Side-chain swaps in a helical minibinder against Citrobacter freundii AmpD

The site considered here on AmpD, the 1,6-anhydro-N-acetylmuramyl-L-alanine amidase of Citrobacter freundii, poses a problem of mixed chemistry. It consists largely of loops, in which nonpolar side chains, exposed backbone groups and charges of both signs lie close together. A binder must cover this surface while compensating for the water it strips from polar groups.

Target sequence: MLLDEGWLAEARRVPSPHYDCRPDDENPSLLVVHNISLPPGEFGGPWIDALFTGTIDPNAHPYFAGIAHLRVSAHCLIRRDGEIVQYVPFDKRAWHAGVSSYQGRERCNDFSIGIELEGTDTLAYTDAQYQQLAAVTNALITRYPAIANNMTGHCNIAPERKTDPGPSFDWARFRALVTPSSHKEMT

Starting sequence of the 67-residue minibinder: DLEEYLEAKIYYYSQLVSFYENQFEYIGEREQISAEDRALYERYRRRLREFRREFRRYMRELRRLRQ

This is the structural model for those sequences.
Amino acid sequence: MLLDEGWLAEARRVPSPHYDCRPDDENPSLLVVHNISLPPGEFGGPWIDALFTGTIDPNAHPYFAGIAHLRVSAHCLIRRDGEIVQYVPFDKRAWHAGVSSYQGRERCNDFSIGIELEGTDTLAYTDAQYQQLAAVTNALITRYPAIANNMTGHCNIAPERKTDPGPSFDWARFRALVTPSSHKEMT
Amino acid sequence: DLEEYLEAKIYYYSQLVSFYENQFEYIGEREQISAEDRALYERYRRRLREFRREFRRYMRELRRLRQ
Repeated sequence: MLLDEGWLAEARRVPSPHYDCRPDDENPSLLVVHNISLPPGEFGGPWIDALFTGTIDPNAHPYFAGIAHLRVSAHCLIRRDGEIVQYVPFDKRAWHAGVSSYQGRERCNDFSIGIELEGTDTLAYTDAQYQQLAAVTNALITRYPAIANNMTGHCNIAPERKTDPGPSFDWARFRALVTPSSHKEMT
Repeated sequence: DLEEYLEAKIYYYSQLVSFYENQFEYIGEREQISAEDRALYERYRRRLREFRREFRRYMRELRRLRQ
């Protein structure tokens, strides 16, 4: 999987206006895994793309009336079937973390990459989602090596306020896919 | 059942909390804020407080249920 000026070559590009510059153009050093579903618990619709681009119809669902005017985004979405959508180039600041802290540093949007998994806290993520999340993460580690040791969930940077990616996310499975064994390469 | 209901409510509000929190982190970085923008962010702050209260309430109920 290749990066082209902050964009994944294999992602569907849906450019969002919901981004700005990172302070001092700092390279991202943290991966934050989220989940999202719009409407809550429902998958497959155009609503996540629409929210992150500021084009969601506030009248399409009762939940949307309260969020359609908000400026929020993530860098990528990985849908249930493994489709990768990218909204924000990785060198730019997306607006995904909210009030947050990681290892004593606040404002995680400034130095992190946000990837959304289409899903909920309690439904298992698909095999395609794990494979594609690992593939994207490996590409990010190649470009931004600090990420290799800094991968976390939204719930961990915003405890008591966020629960995603939830107990249904298998961190051990994900980390095994990201850190290929050097023994495996020799044998 | 009650556990599924509580999990759904928690999820409902957790997304709202995240979306609204992203609106506030950068208000203090702006050197000039119009009266309209200030009023808008005060409305967002009130909604965020409500959503945080609801989230915490349902989290407490779920923890109580699982004990």

Every structure described below, like every gain, loss or neutral effect, is a computational estimate rather than a measurement. Each round applies its swaps to the baseline, the best design up to that point, and is compared with it. Swapped residues always belong to the binder.

Round 1. Tyr12Ala in helix 1 is paired with Arg47His in helix 2. Tyr12 rests against target Tyr63 and hydrogen-bonds to it through the backbone, while Arg47 has no lasting target contact. Within the binder, these changes leave predicted affinity about the same, and the baseline stands. Ala12 keeps the backbone bond and meets target Pro40, and His47 also lacks a steady partner. The ring at position 12 seems dispensable.

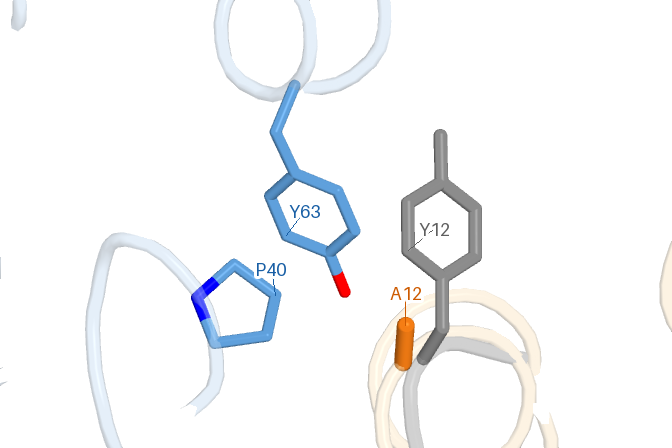
Tyr12Ala beside target Pro40 and Tyr63, with the old side chain in gray, the new one in orange and target residues in blue. Only one of the repeated predictions is pictured each time, with dashes for its possible hydrogen bonds; a bond that most other predictions lack is treated as absent in the text.

Round 2. Glu7Gln alters a helix 1 residue that lies against target Thr122. In this variant, modeled recognition of the target is essentially intact, and the swap is not kept. Gln7 touches the same threonine, which suggests that the contact does not need a negative charge.

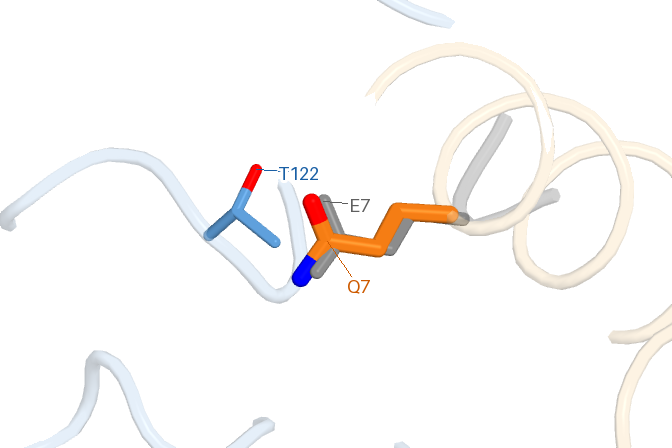
Glu7Gln next to target Thr122.

Round 3. Tyr26Glu and Tyr44Asn replace a helix 1 ring lying against target Arg93 and Arg107 and a helix 2 ring touching target Leu70. Should both be adopted, the target is predicted to be held slightly more weakly, so the baseline stays. Glu26 forms a salt bridge with target Arg93 and a hydrogen bond with Trp95, but approaches the negative Asp20. Asn44 hydrogen-bonds to target His69. Repulsion or lost aromatic packing may outweigh the new bonds, though neither swap can be singled out.

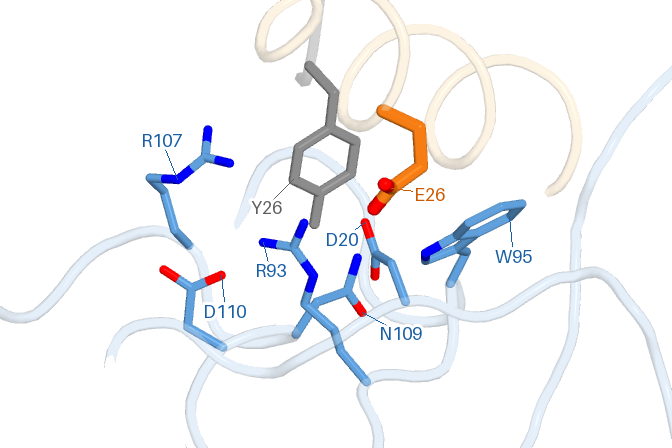
Tyr26Glu among target Asp20, Arg93, Trp95 and Arg107.

Round 4. Val17Ile and Tyr26Arg both fall in helix 1, where Val17 only grazes target Arg161 and Tyr26 leans on target Arg93 and Arg107. The pair is expected to raise affinity for the target and becomes the baseline. Ile17 still makes only marginal contact, while Arg26 lies against target Trp95, near the like-charged Arg71. Binder Ser14 also gains a hydrogen bond to target Lys162. Arginine can pair favorably with an indole ring, and isoleucine suits a helix better than valine, so either swap could contribute.

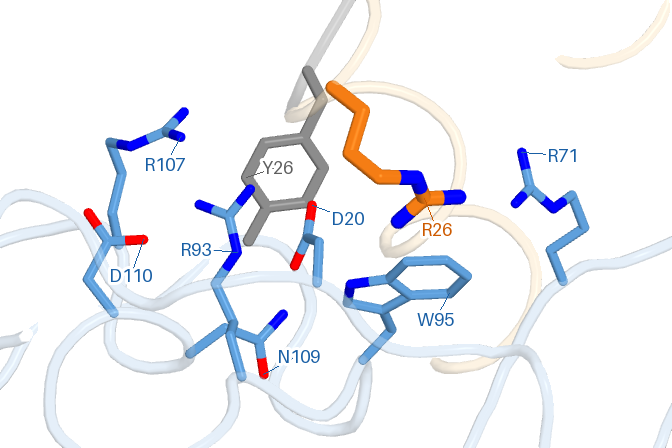
Tyr26Arg with target Arg71, Arg93, Trp95, Arg107 and their neighbors.

Round 5. Asn22Met replaces a helix 1 amide that nestles against target Trp95 and His96 and hydrogen-bonds to Asn109 and the backbone of His96, Ala97 and Gly98. As modeled, the swap appears to impair binding, and it is dropped. Met22 touches target Val72 and His96 but makes none of those bonds. A likely cost is that a bulkier, nonpolar group now covers polar loop atoms without satisfying them.

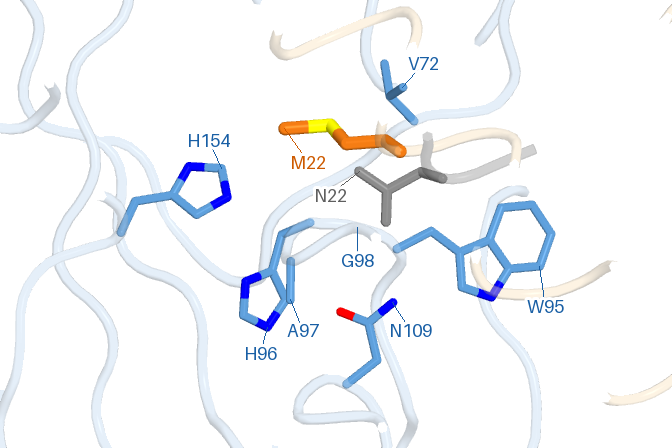
Asn22Met beside target Val72, Trp95, His96, Ala97, Gly98 and Asn109.

Round 6. Phe19Lys changes the helix 1 ring seated among target Ile36, Leu51, Ile67 and Val72. If we introduce it, the prediction is looser binding, and the baseline is retained. Lys19 reaches only Ile67 and Val72 of that group, and binder Tyr11 loses its contacts with target Ser37 and Pro40. Placing a charge in so hydrophobic a pocket probably carries a desolvation penalty.

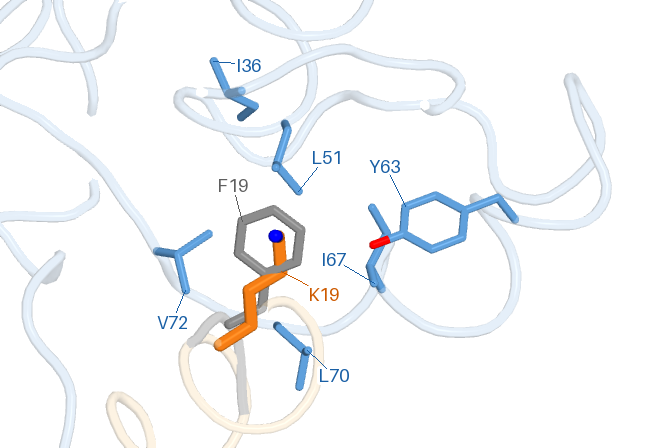
Phe19Lys among target Ile36, Leu51, Ile67 and Val72.

Round 7. Arg26His exchanges the arginine that lies on target Trp95 near Arg71. Within the binder, this change decreases computed affinity, so Arg26 stays. His26 still touches Trp95 and adds a hydrogen bond to it, so the local contacts do not explain the decline. Losses elsewhere, including the side-chain bond from binder Ser14 to target Lys162, may play a part.

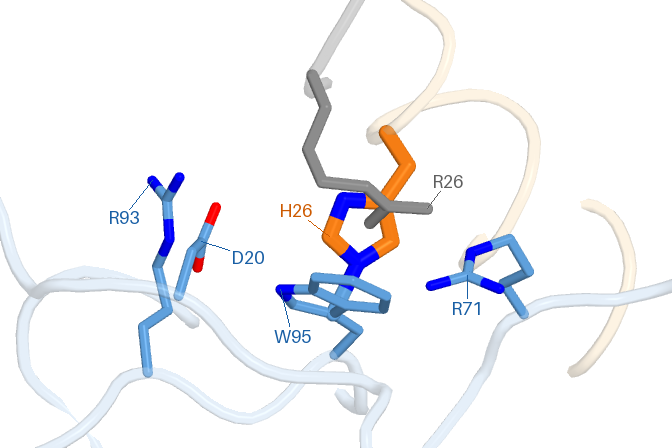
Arg26His near target Asp20, Arg71, Arg93 and Trp95.

Round 8. Ser18Gly and Asn22Ser shorten side chains one turn apart in helix 1. Ser18 touches target Lys162 and bonds to the His96 backbone, while Asn22 bonds to target Asn109 and the loop from His96 to Gly98. In the double variant, predicted recognition is slightly better, and it becomes the baseline. Both new residues merely brush the target, although binder Glu7, Tyr11 and Tyr12 pick up packing contacts. Less bulk may let the helix settle differently, offsetting the lost hydrogen bonds.

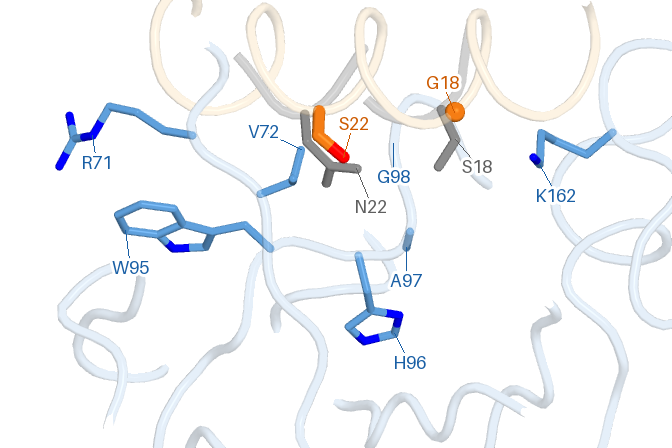
Ser18Gly and Asn22Ser with target Trp95, His96, Ala97, Gly98 and Lys162.

Round 9. Tyr12Leu replaces a ring that now touches both Pro40 and Tyr63 of the target. Should it be adopted, the target is expected to be held about as tightly, and the baseline does not change. Leu12 keeps only the Tyr63 contact. As with alanine, the result suggests that little depends on an aromatic group here.

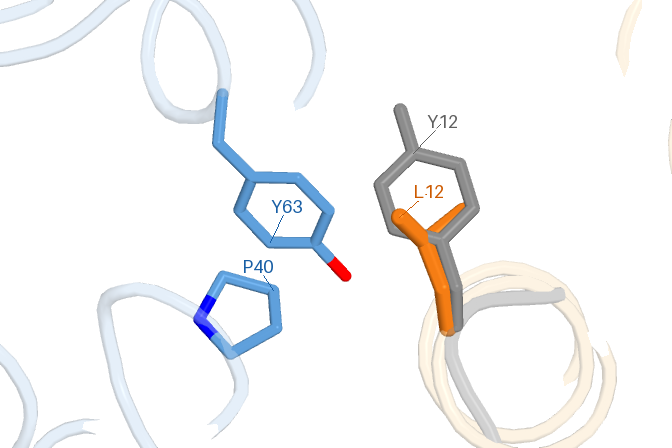
Tyr12Leu beside target Pro40 and Tyr63.

Round 10. Ser22Asn restores the starting residue where serine only skims target Arg71, Val72 and the loop from Trp95 to Gly98. The swap is expected to raise affinity slightly and is carried forward. Asn22 again fits against target Trp95 and His96 and bonds to the loop backbone and Asn109, which plausibly explains the gain. This design differs from the round 4 baseline only by Ser18Gly, so the modest net improvement since then belongs to the glycine.

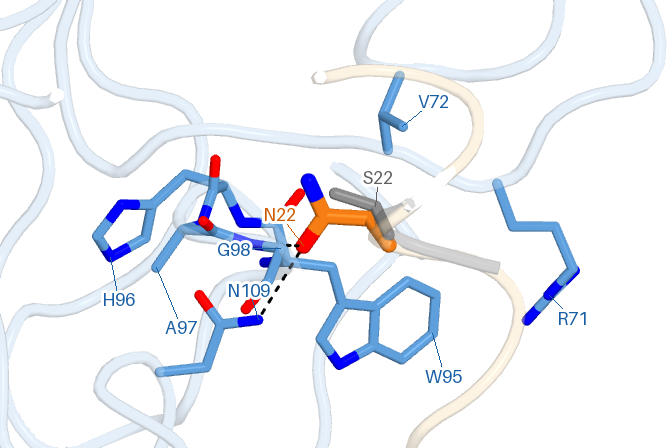
Ser22Asn beside target Trp95, His96, Ala97, Gly98 and Asn109.

Round 11. Tyr11Phe removes the hydroxyl from a helix 1 residue that hydrogen-bonds to target Ser37 and the Gly119 backbone and rests on Pro40 and Thr120. In the model, the swap appears to leave binding largely unaffected, and it is not retained. Phe11 preserves the packing without the hydrogen bonds. Those bonds may do little more than repay the cost of taking the hydroxyl out of water.

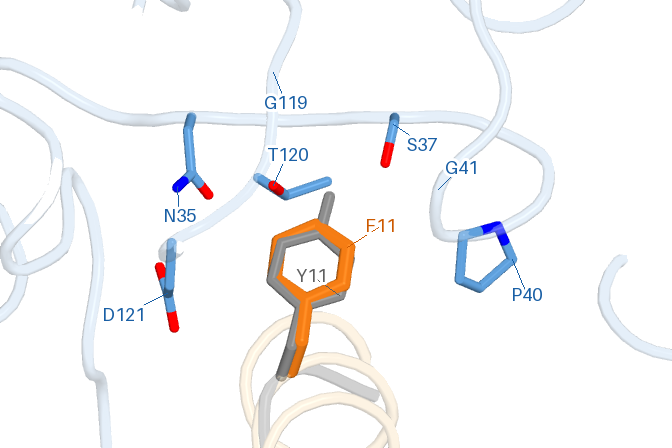
Tyr11Phe among target Ser37, Pro40, Gly119 and Thr120.

Round 12. Phe19Leu is combined with Arg26Tyr. Phe19 occupies the target's hydrophobic pocket, and Arg26 lies on target Trp95. If we introduce both, predicted binding holds about steady, and the baseline stands. Leu19 contacts target Ile67 and Val72, while Tyr26 lies against target Arg93, Arg107 and Asn109 and hydrogen-bonds to Asp110. From this pair alone, the swaps could be individually neutral or could cancel.

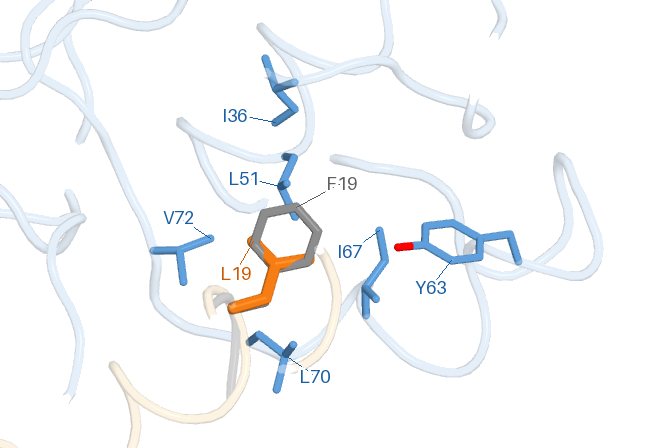
Phe19Leu, from the paired swap, among target Ile36, Leu51, Ile67 and Val72.

Round 13. Phe19Leu is now made alone, on the ring that contacts target Ile36, Leu51, Ile67 and Val72. The change does not appreciably alter the binder's computed affinity, and Phe19 is kept. Leucine reaches only Ile67 and Val72, just as lysine does, so the loss in round 6 more likely reflects charge than reduced packing. The result also implies that tyrosine and arginine are comparable at position 26 in this background, which cautions against crediting round 4 to arginine alone.

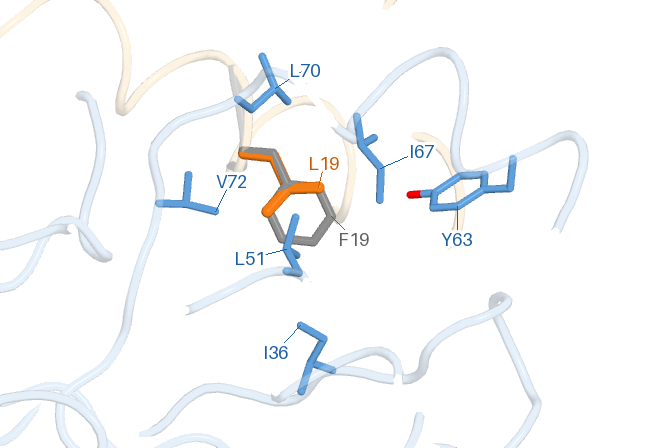
Phe19Leu as a single swap, with target Ile36, Leu51, Ile67 and Val72.

Round 14. Tyr44Phe alters the helix 2 ring that covers target His69 and Leu70 and hydrogen-bonds to the histidine. In this variant, modeled recognition is about the same, and the baseline is unchanged. Phe44 loses the bond but still covers both residues, so the hydroxyl seems to add little.

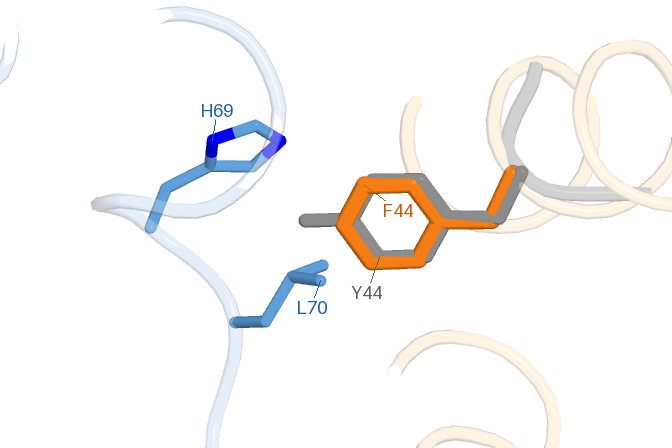
Tyr44Phe against target His69 and Leu70.

Round 15. Glu21Ser shortens a helix 1 residue that forms a salt bridge with target Arg161, lies along Gly98 and Val99, and bonds to the Val99 backbone. Should it be adopted, the target is predicted to be held more weakly, so Glu21 remains. Ser21 keeps the backbone bond but gives up the salt bridge and the packing. Glutamate's charge, its reach or both probably matter here.

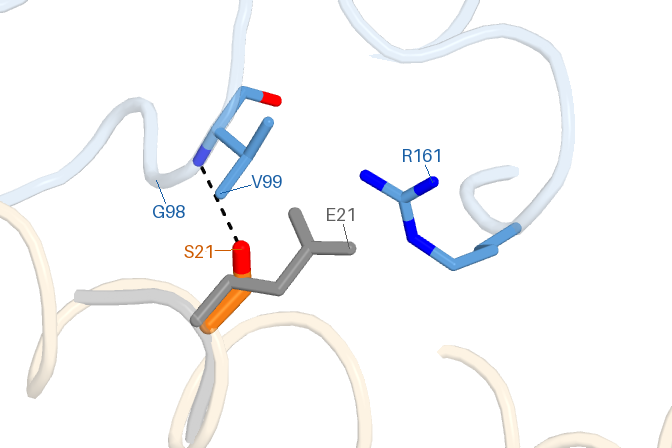
Glu21Ser near target Gly98, Val99 and Arg161.

Round 16. Tyr12Phe accompanies Asn22Met. Tyr12 touches target Pro40 and Tyr63, and Asn22 bonds to target Asn109 and the backbone from His96 to Gly98. Together the swaps are expected to lower affinity, and they are set aside. Phe12 keeps the tyrosine's contacts, whereas Met22 lies against target Val72, Trp95 and His96 without hydrogen bonds. Methionine is the likelier cause, given its effect alone in round 5.

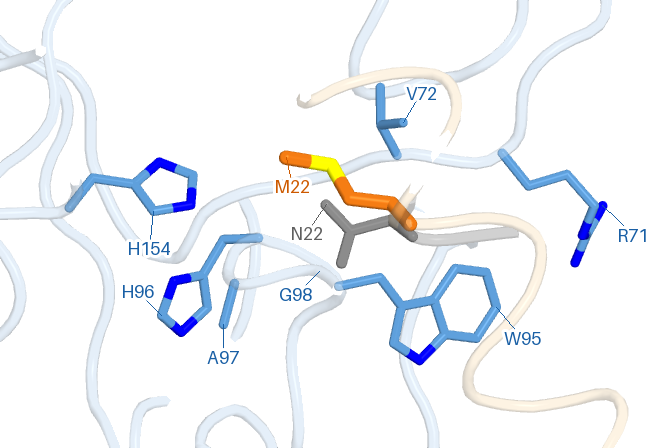
Asn22Met with target Val72, Trp95, His96, Ala97 and Gly98.

The best design overall is the round 10 baseline, which carries Val17Ile, Ser18Gly and Tyr26Arg. It is predicted to be far better than the starting design, and its interface is modeled with confidence.

Final sequence: DLEEYLEAKIYYYSQLIGFYENQFERIGEREQISAEDRALYERYRRRLREFRREFRRYMRELRRLRQ

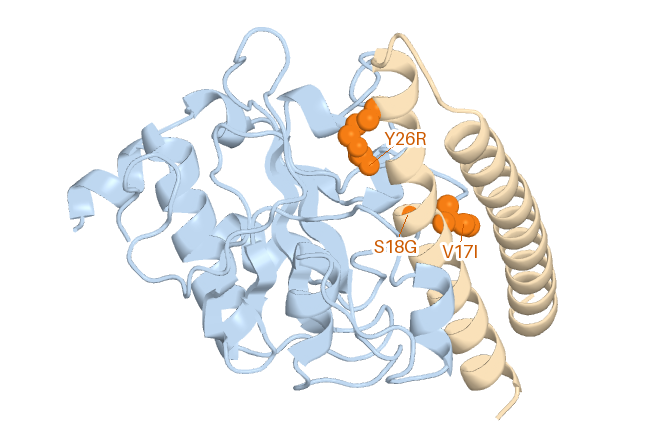
The whole final complex, with the target in pale blue, the binder in pale orange and the side chains that differ from the start as orange spheres.

The predictions favor an interface carried by helix 1, with the clearest demands at binder positions 19, 21 and 22. Position 19 calls for a hydrophobic side chain, phenylalanine or leucine, against target Ile67 and Val72. Position 21 favors glutamate, which reaches target Arg161. Position 22 does best with asparagine bonded to the target backbone from His96 to Gly98, with serine slightly behind. Nearby, glycine is modestly preferred to serine at position 18. Arginine or tyrosine serves at position 26, and Ile17 is supported only as part of its pairing with Arg26.

The models are largely indifferent to the charge at binder position 7, the ring at 12 and the hydroxyls at 11 and 44. They disfavor lysine at 19, serine at 21, methionine at 22 and histidine at 26, and more mildly the combination of Glu26 with Asn44.